# Nanobody design against a Terrabacteria acyltransferase

The target is a phospholipid:diacylglycerol acyltransferase from the Terrabacteria group, possibly a single domain of it. The site centres on a helix bearing polar, charged and hydrophobic side chains, and extends to a second helix, nearby loops and the N-terminal strand. All structures and binding effects here come from prediction, not from laboratory tests.

Target sequence: MINYVTNLNEINSEQLNGFFVGWMKPISKDRHYRILENSSYFVLAIDSTTKLVVGFINALSDGLNFAFIPMLEVLPEYQKQGIGSTLMNKMLDLLDPISCIDLSCDENMQSFYEQFNMIKSHGMVIRKH

Starting nanobody, the first lead: QVQLQESGGGLVQAGGSLRLSCKASGITSNKYMATWYRQAPGKERELVALITSSGNTNTVDSVKGRFTISRDNVQNTVYLEMNNLKPEDTAVYYCNAWDLSSRKDYWGQGTQVTVSS

Predicted structure:
Amino acid sequence: MINYVTNLNEINSEQLNGFFVGWMKPISKDRHYRILENSSYFVLAIDSTTKLVVGFINALSDGLNFAFIPMLEVLPEYQKQGIGSTLMNKMLDLLDPISCIDLSCDENMQSFYEQFNMIKSHGMVIRKH
Amino acid sequence: QVQLQESGGGLVQAGGSLRLSCKASGITSNKYMATWYRQAPGKERELVALITSSGNTNTVDSVKGRFTISRDNVQNTVYLEMNNLKPEDTAVYYCNAWDLSSRKDYWGQGTQVTVSS
């Protein structure tokens, strides 16, 4: 059973294990927790059996016109169960008052995001290594 | 007090159709995201379809094209139209409402759907 929460009241960093799959330098679970704490909005998917976080989405926003969704990730063994779509739809419902919602993704993920009426665009990035 | 009441379940032959209803009370009709889940015997509860407070929908691949979720905000009711039913669709179907302001989940008691071959 997957439960979805929007606060950290019953969550500690030990429940945030295994994220940032494929990153050269994965963010530590303590830093991941702090990122969520400092996000304007987030949703966590929790496996009620293990109590582990198995998926998350966050957003950075002014609460008025602009939001950016920097991360949406579902752990590999939990993919293709509708968790990613549920996280995205819950986030979009929370962001409903916001007129501009942007993200960046790999080309192979664009079709996933198009199902939420997002359009392809161009971006500029700095990646510091 | 928020209450969700499912109805419309029953026994149907493969290839048939059913329409499930979830009547909500004690919650504002345009202030929750609704989700249908199902649980087959011996299996975990799984997501089937969802509808946002603004009416956007998503369905899982296994039922895409066969099941349609919709909402009537006047009647405060969420529907699941199930077509071309298969024995694999046999389960207890649960309605969930996720209140946008309180961030709380509310659950119905479930309605049985049985698809005979």
């Amino acid at each position: 059973m997957i439960n979805y929460v929007t606060n950290l009241n019953e969550i500690n960093s030990e429940q945030l294990n295994g994220f940032f799959v494929g990153w050269m330098k994965p963010i530590s679970k303590d830093r991941h927790y702090r990122i969520l704490e400092n996000s304007s909005y987030f949703v966590l998917a929790i496996d009620s059996t293990t109590k582990l976080v198995v998926g998350f989405i966050n957003a950075l926003s002014d609460g008025l016109n602009f939001a950016f969704i920097p991360m949406l990730e579902v752990l590999p063994e939990y993919q293709k169960q509708g968790i990613g779509s549920t996280l995205m739809n819950k986030m979009l419902d929370l962001l409903d008052p916001i007129s501009c919602i942007d993200l960046s993704c790999d080309e192979n993920m664009q079709s996933f995001y198009e199902q939420f009426n997002m359009i392809k665009s161009h971006g500029m990035v700095i990646r510091k290594h | 007090q928020v209450q969700l009441q499912e109805s419309g379940g029953g026994l149907v032959q493969a290839g048939g159709s059913l329409r499930l209803s979830c009547k909500a009370s004690g919650i504002t009709s345009n202030k929750y995201m609704a989700t249908w889940y199902r649980q087959a015997p011996g299996k975990e509860r799984e997501l089937v379809a969802l509808i946002t407070s603004s009416g956007n929908t998503n369905t899982v691949d296994s039922v895409k094209g066969r099941f349609t979720i919709s909402r009537d905000n006047v009647q405060n009711t969420v529907y699941l139209e199930m077509n071309n039913l298969k024995p694999e669709d046999t389960a207890v179907y649960y309605c969930n409402a996720w209140d946008l302001s309180s961030r709380k989940d509310y659950w119905g008691q479930g309605t049985q759907v049985t698809v005979s071959s």

Residues are numbered sequentially along each chain, not by an antibody scheme. Each mutant is built on the current lead, the best design so far.

## 1. T52V

The T52V mutant is a drop, predicted to bind far worse. Binder T52, in CDR2, rests against target N89 and D93, and with valine the complex cannot be modelled reliably. Valine is similar in size but lacks the hydroxyl, so a wholly nonpolar branch may suit these polar neighbours poorly.

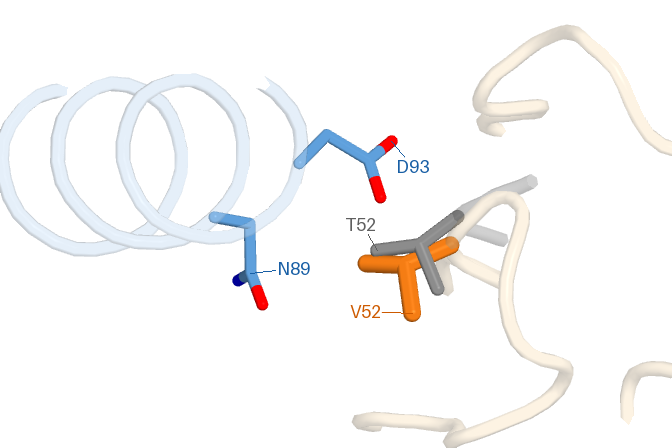
T52V beside target N89 and D93, with the old side chain gray, the new one orange and target residues blue. Throughout, dashed lines are the polar contacts of just the one model drawn; the text counts only contacts that most of the models share.

## 2. T52K/S53K

Consider T52K/S53K: predicted affinity is sharply lowered, and no dependable pose emerges. Lysines might seem to complement target D93, but binder S53 already hydrogen-bonds to it through both backbone and side chain. Two long side chains may disrupt that close fit, though neither can be blamed individually.

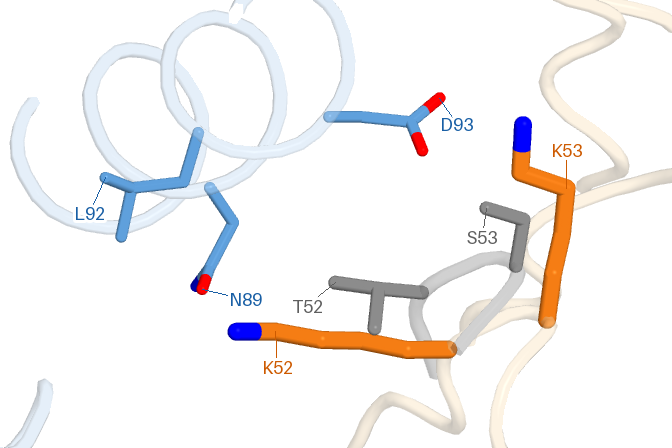
T52K/S53K with target N89, L92 and D93.

## 3. W98F

W98F is predicted to weaken binding greatly. In CDR3, binder W98 lies against target T6, K90 and L94, whereas the mutant has no well-defined binding mode. Phenylalanine's single ring probably covers too little of this patch.

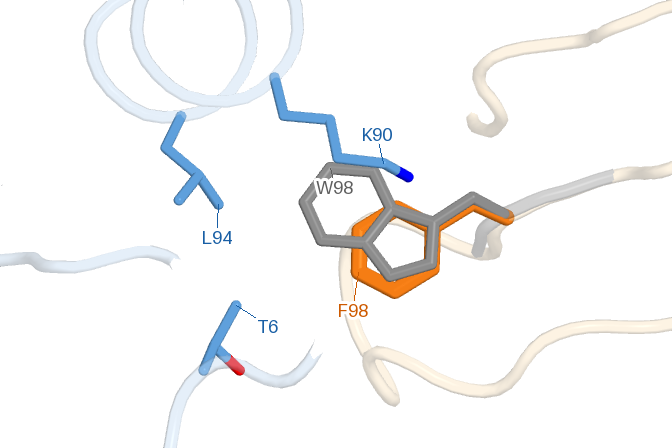
W98F laid onto the lead's pose, with target T6, K90 and L94.

## 4. S53G

The binder with S53G should bind far less avidly than the current lead, and its placement becomes uncertain. Glycine removes the hydroxyl that bonds to target D93 and loosens the backbone that supplies the other hydrogen bond. Either effect could explain the loss.

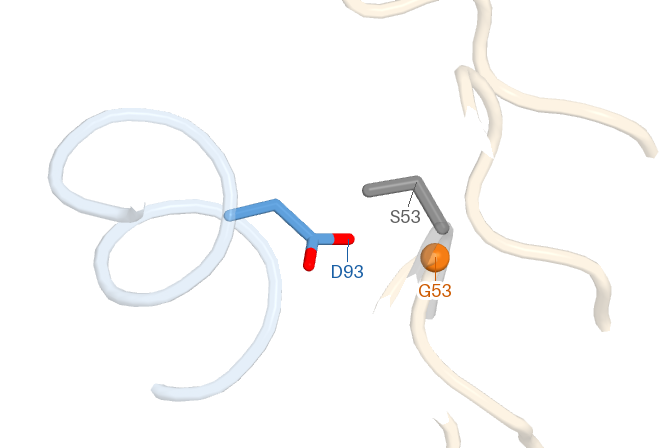
S53G with target D93.

## 5. R103L

The binder bearing R103L is predicted to engage the target more tightly, and becomes the current lead. In CDR3, arginine hydrogen-bonds to target T6 and leans on T6 and L94, while leucine only grazes them. These reduced contacts do not explain the gain.

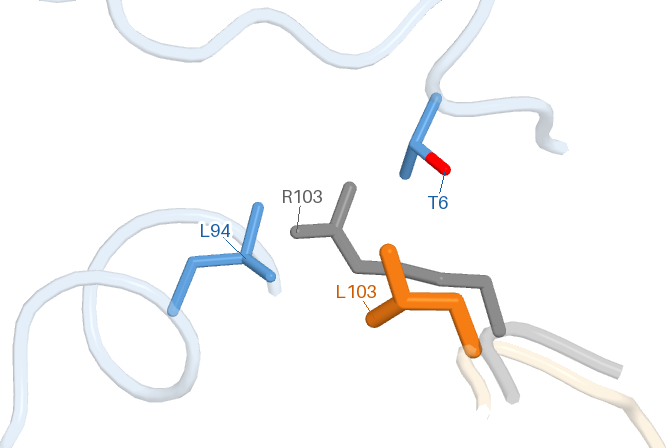
R103L with target T6 and L94.

## 6. T52G

With T52G introduced, predicted affinity holds about steady, so the lead stays. Glycine gives up threonine's packing against target N89 and D93, keeping only a faint touch on D93. Removing this side chain is evidently tolerated better than swapping it for valine.

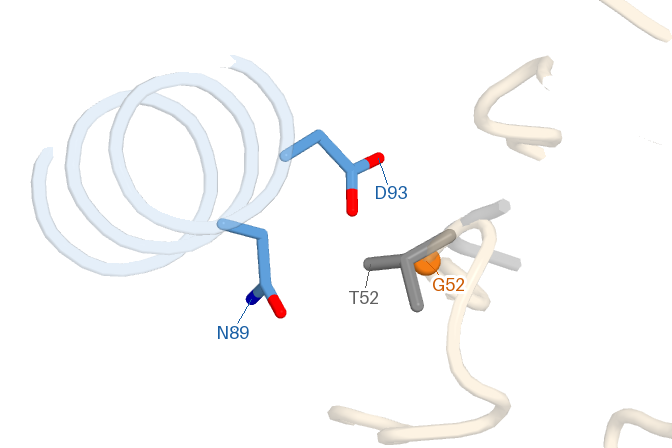
T52G with target N89 and D93.

## 7. N58Y/L100V

The N58Y/L100V mutant is a keeper, predicted to bind better, and is the new lead. In CDR2, N58 only brushes target S85 and N89, while tyrosine settles against G82 and S85. A flat ring plausibly suits the surface that such small residues leave open.

In CDR3, valine keeps leucine's contact with target D93 and adds L94, although binder W98 loses target T6. The gain belongs to the pair of changes.

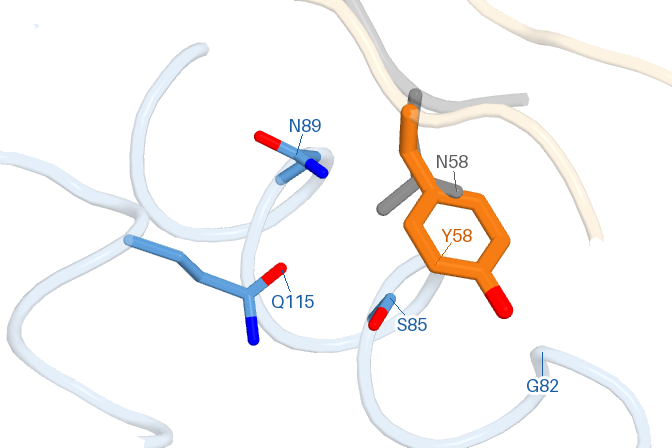
N58Y with target G82, S85, N89 and Q115.

## 8. L50S/D105T

Consider L50S/D105T: predicted affinity falls far below the current lead's. In CDR2, L50 covers target T86 and N89, but serine scarcely reaches N89. In CDR3, D105 skims target Y4 and K90, and threonine makes no lasting contact.

Binder L47 also leaves target G82, while binder N56 gains a hydrogen bond to target N117. Lost hydrophobic packing is a plausible cause, as is lost negative charge near K90.

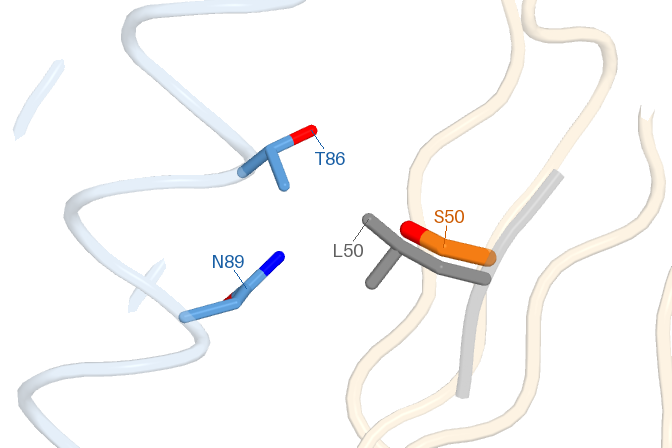
L50S with target T86 and N89.

## 9. L50H/S53L

L50H/S53L is predicted to weaken binding severely, leaving no trustworthy pose. Histidine puts a polar ring where leucine meets target T86 and N89, and leucine at 53 cannot replace serine's side-chain hydrogen bond to target D93. Either change could be responsible.

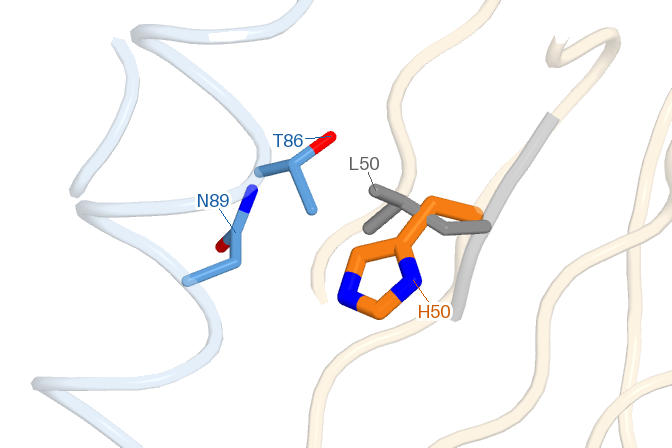
L50H laid onto the lead's pose, with target T86 and N89.

## 10. T52K/S54R

The binder with T52K/S54R should bind much less avidly than the current lead. Lysine keeps threonine's packing on target N89 and D93, adds L92 and hydrogen-bonds to N89. Arginine forms a salt bridge with target D96, which serine hardly reaches, and binder Y58 gains hydrogen bonds to target S85 and Q115.

However, binder R45, L50 and Y58 lose their packing on target M1, T86 and G82, respectively. The long side chains may shift the whole binder, costing more than the new bonds repay.

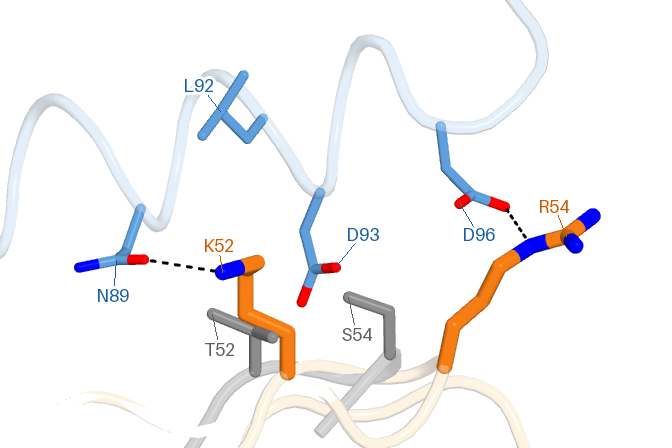
T52K/S54R with target N89, L92, D93 and D96.

## 11. W98L

The binder bearing W98L is predicted to engage the target far less tightly. Tryptophan here lies on target K90 and L94, and leucine yields no convincing complex. Together with W98F, this suggests that hydrophobicity alone is insufficient and the broad indole ring matters.

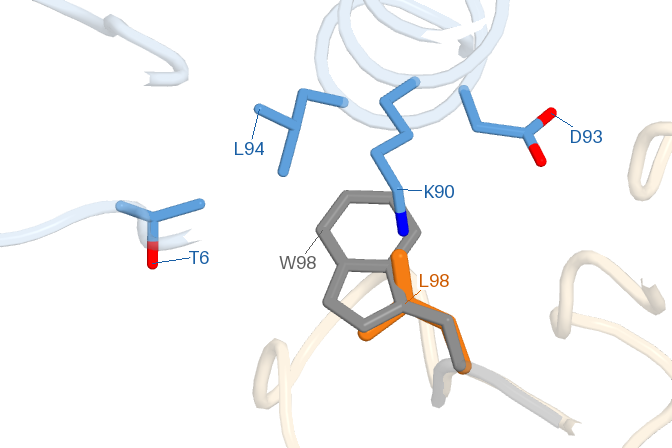
W98L laid onto the lead's pose, with target T6, K90, D93 and L94.

## 12. T52G

With T52G introduced into the lead that now carries N58Y/L100V, predicted affinity rises, and the change is kept. Threonine's packing on target N89 and D93 dwindles to a light touch on N89. Binder M33 trades target K90 for T86, and binder L50 trades N89 for S85. Binder N56 gains a hydrogen bond to target N89, while S53 keeps only its side-chain bond to D93.

Glycine may let the binder reseat along the helix. The same change is neutral in mutant 6, so its value appears to depend on the surrounding sequence.

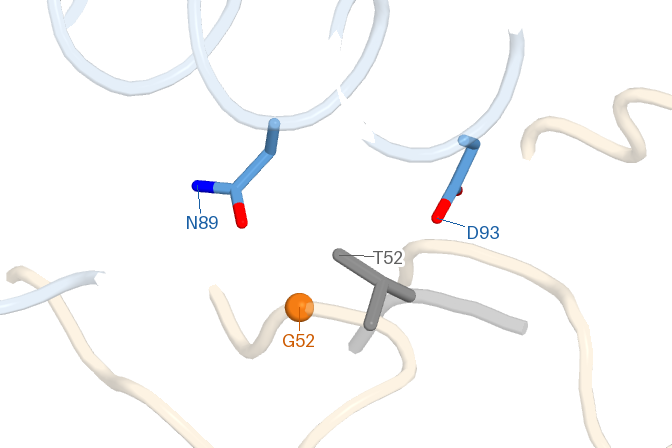
T52G with target N89 and D93.

## 13. M33W

The M33W mutant is a drop, with far worse predicted binding and no reliable pose. In CDR1, flexible M33 fits against target T86 and N89. A rigid indole is probably too bulky this close to the helix.

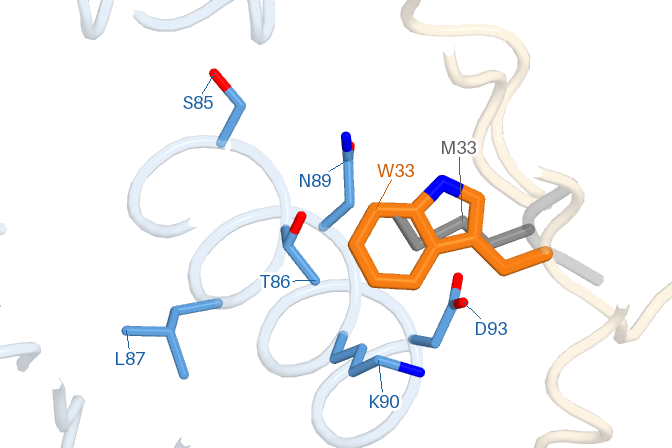
M33W with target S85, T86, L87, N89, K90 and D93.

## 14. Y58W

Consider Y58W: predicted affinity is neither appreciably raised nor lowered, and the lead keeps tyrosine. Tryptophan retains the contacts with target G82 and S85 and also reaches Q81. Either aromatic ring seems sufficient here.

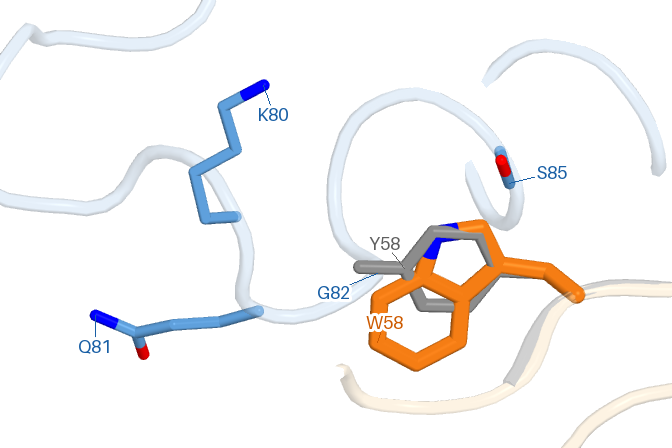
Y58W with target K80, Q81, G82 and S85.

## 15. M33I/D105H

M33I/D105H is predicted to weaken binding drastically, and the binder finds no credible position. Branched isoleucine may fit target T86 and N89 less well than methionine. Histidine removes the salt bridge that binder D105 makes with target K90 in this lead. The two effects cannot be separated.

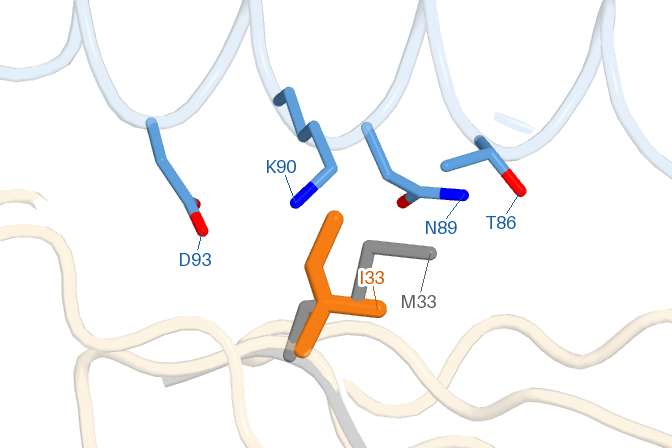
M33I laid onto the lead's pose, with target T86, N89, K90 and D93.

## 16. V100L/L103R

The binder with V100L/L103R, which restores two starting residues, should bind less avidly than the current lead. Leucine at 100 touches target D93 and L94 just as valine does, and arginine regains its hydrogen bond to target T6 and its packing on L94. The contacts do not account for the decline, but it agrees with mutant 5.

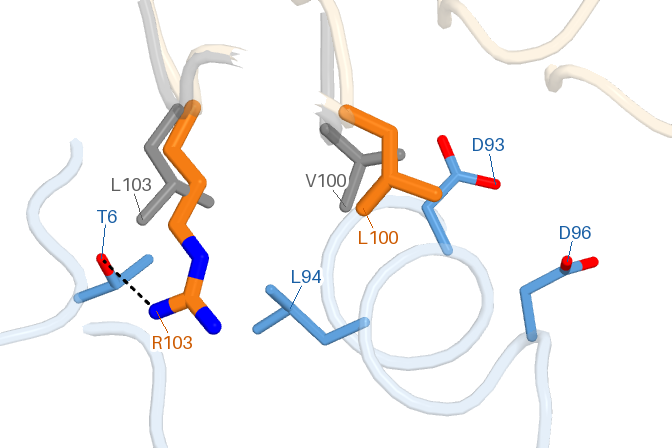
V100L/L103R with target T6, D93, L94 and D96.

## 17. S53N/N56Y

The binder bearing S53N/N56Y is predicted to engage the target much less tightly. Asparagine at 53 packs against target D93 and bonds to it through the backbone, replacing serine's side-chain bond. Tyrosine at 56, also in CDR2, keeps target F116 and adds L92 and N117, but forfeits the hydrogen bond to N89.

Binder M33 and L50 regain target K90 and N89, respectively, while V100 loses L94. The added packing may not compensate for the two lost side-chain hydrogen bonds.

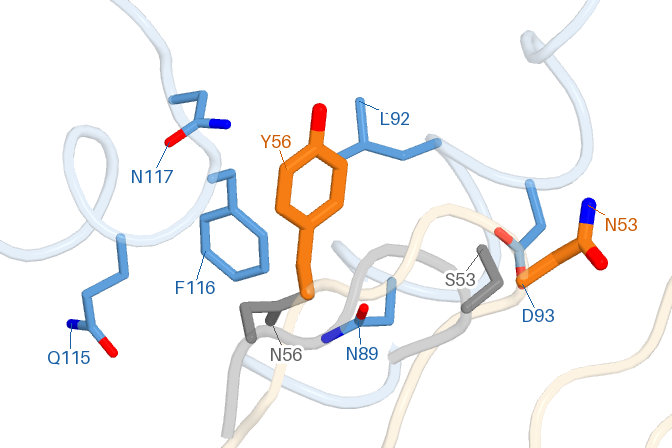
S53N/N56Y with target N89, L92, D93, Q115, F116 and N117.

## The resulting design

The best design is mutant 12, carrying T52G/N58Y/L100V/R103L. It is predicted to bind far better than the starting nanobody, with a confidently modelled interface.

Final sequence: QVQLQESGGGLVQAGGSLRLSCKASGITSNKYMATWYRQAPGKERELVALIGSSGNTYTVDSVKGRFTISRDNVQNTVYLEMNNLKPEDTAVYYCNAWDVSSLKDYWGQGTQVTVSS

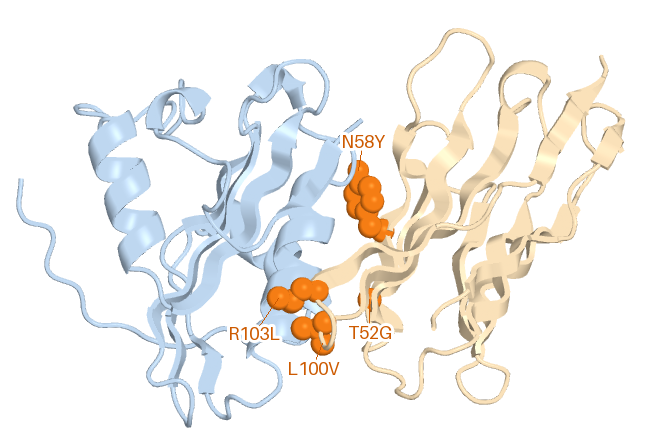
The final complex, with the target pale blue, the binder pale orange and side chains that differ from the start as orange spheres.

## What this target wants

The predictions favor a close fit along the target helix from S85 to L94. On the binder, that means tryptophan at 98 over target K90 and L94, serine at 53 bonding to D93, and flexible methionine at 33 against T86 and N89. They also favor an aromatic ring at 58 over G82 and S85, leucine over arginine at 103 and, with Y58 and V100 present, glycine at 52.

Support for binder L50, N56, V100 and D105 comes only from paired changes. It points to aliphatic side chains at 50 and 100, a small hydrogen-bonding one at 56, and an acid at 105 facing target K90. At the edges, binder K31 pairs with target D96, while framework E44, R45 and W107 meet target M1, all untested by mutation.

The predictions argue against shrinking W98, enlarging M33, replacing S53, putting valine at 52, or crowding CDR2 with long basic side chains. Extra contacts alone do not signal better predicted binding.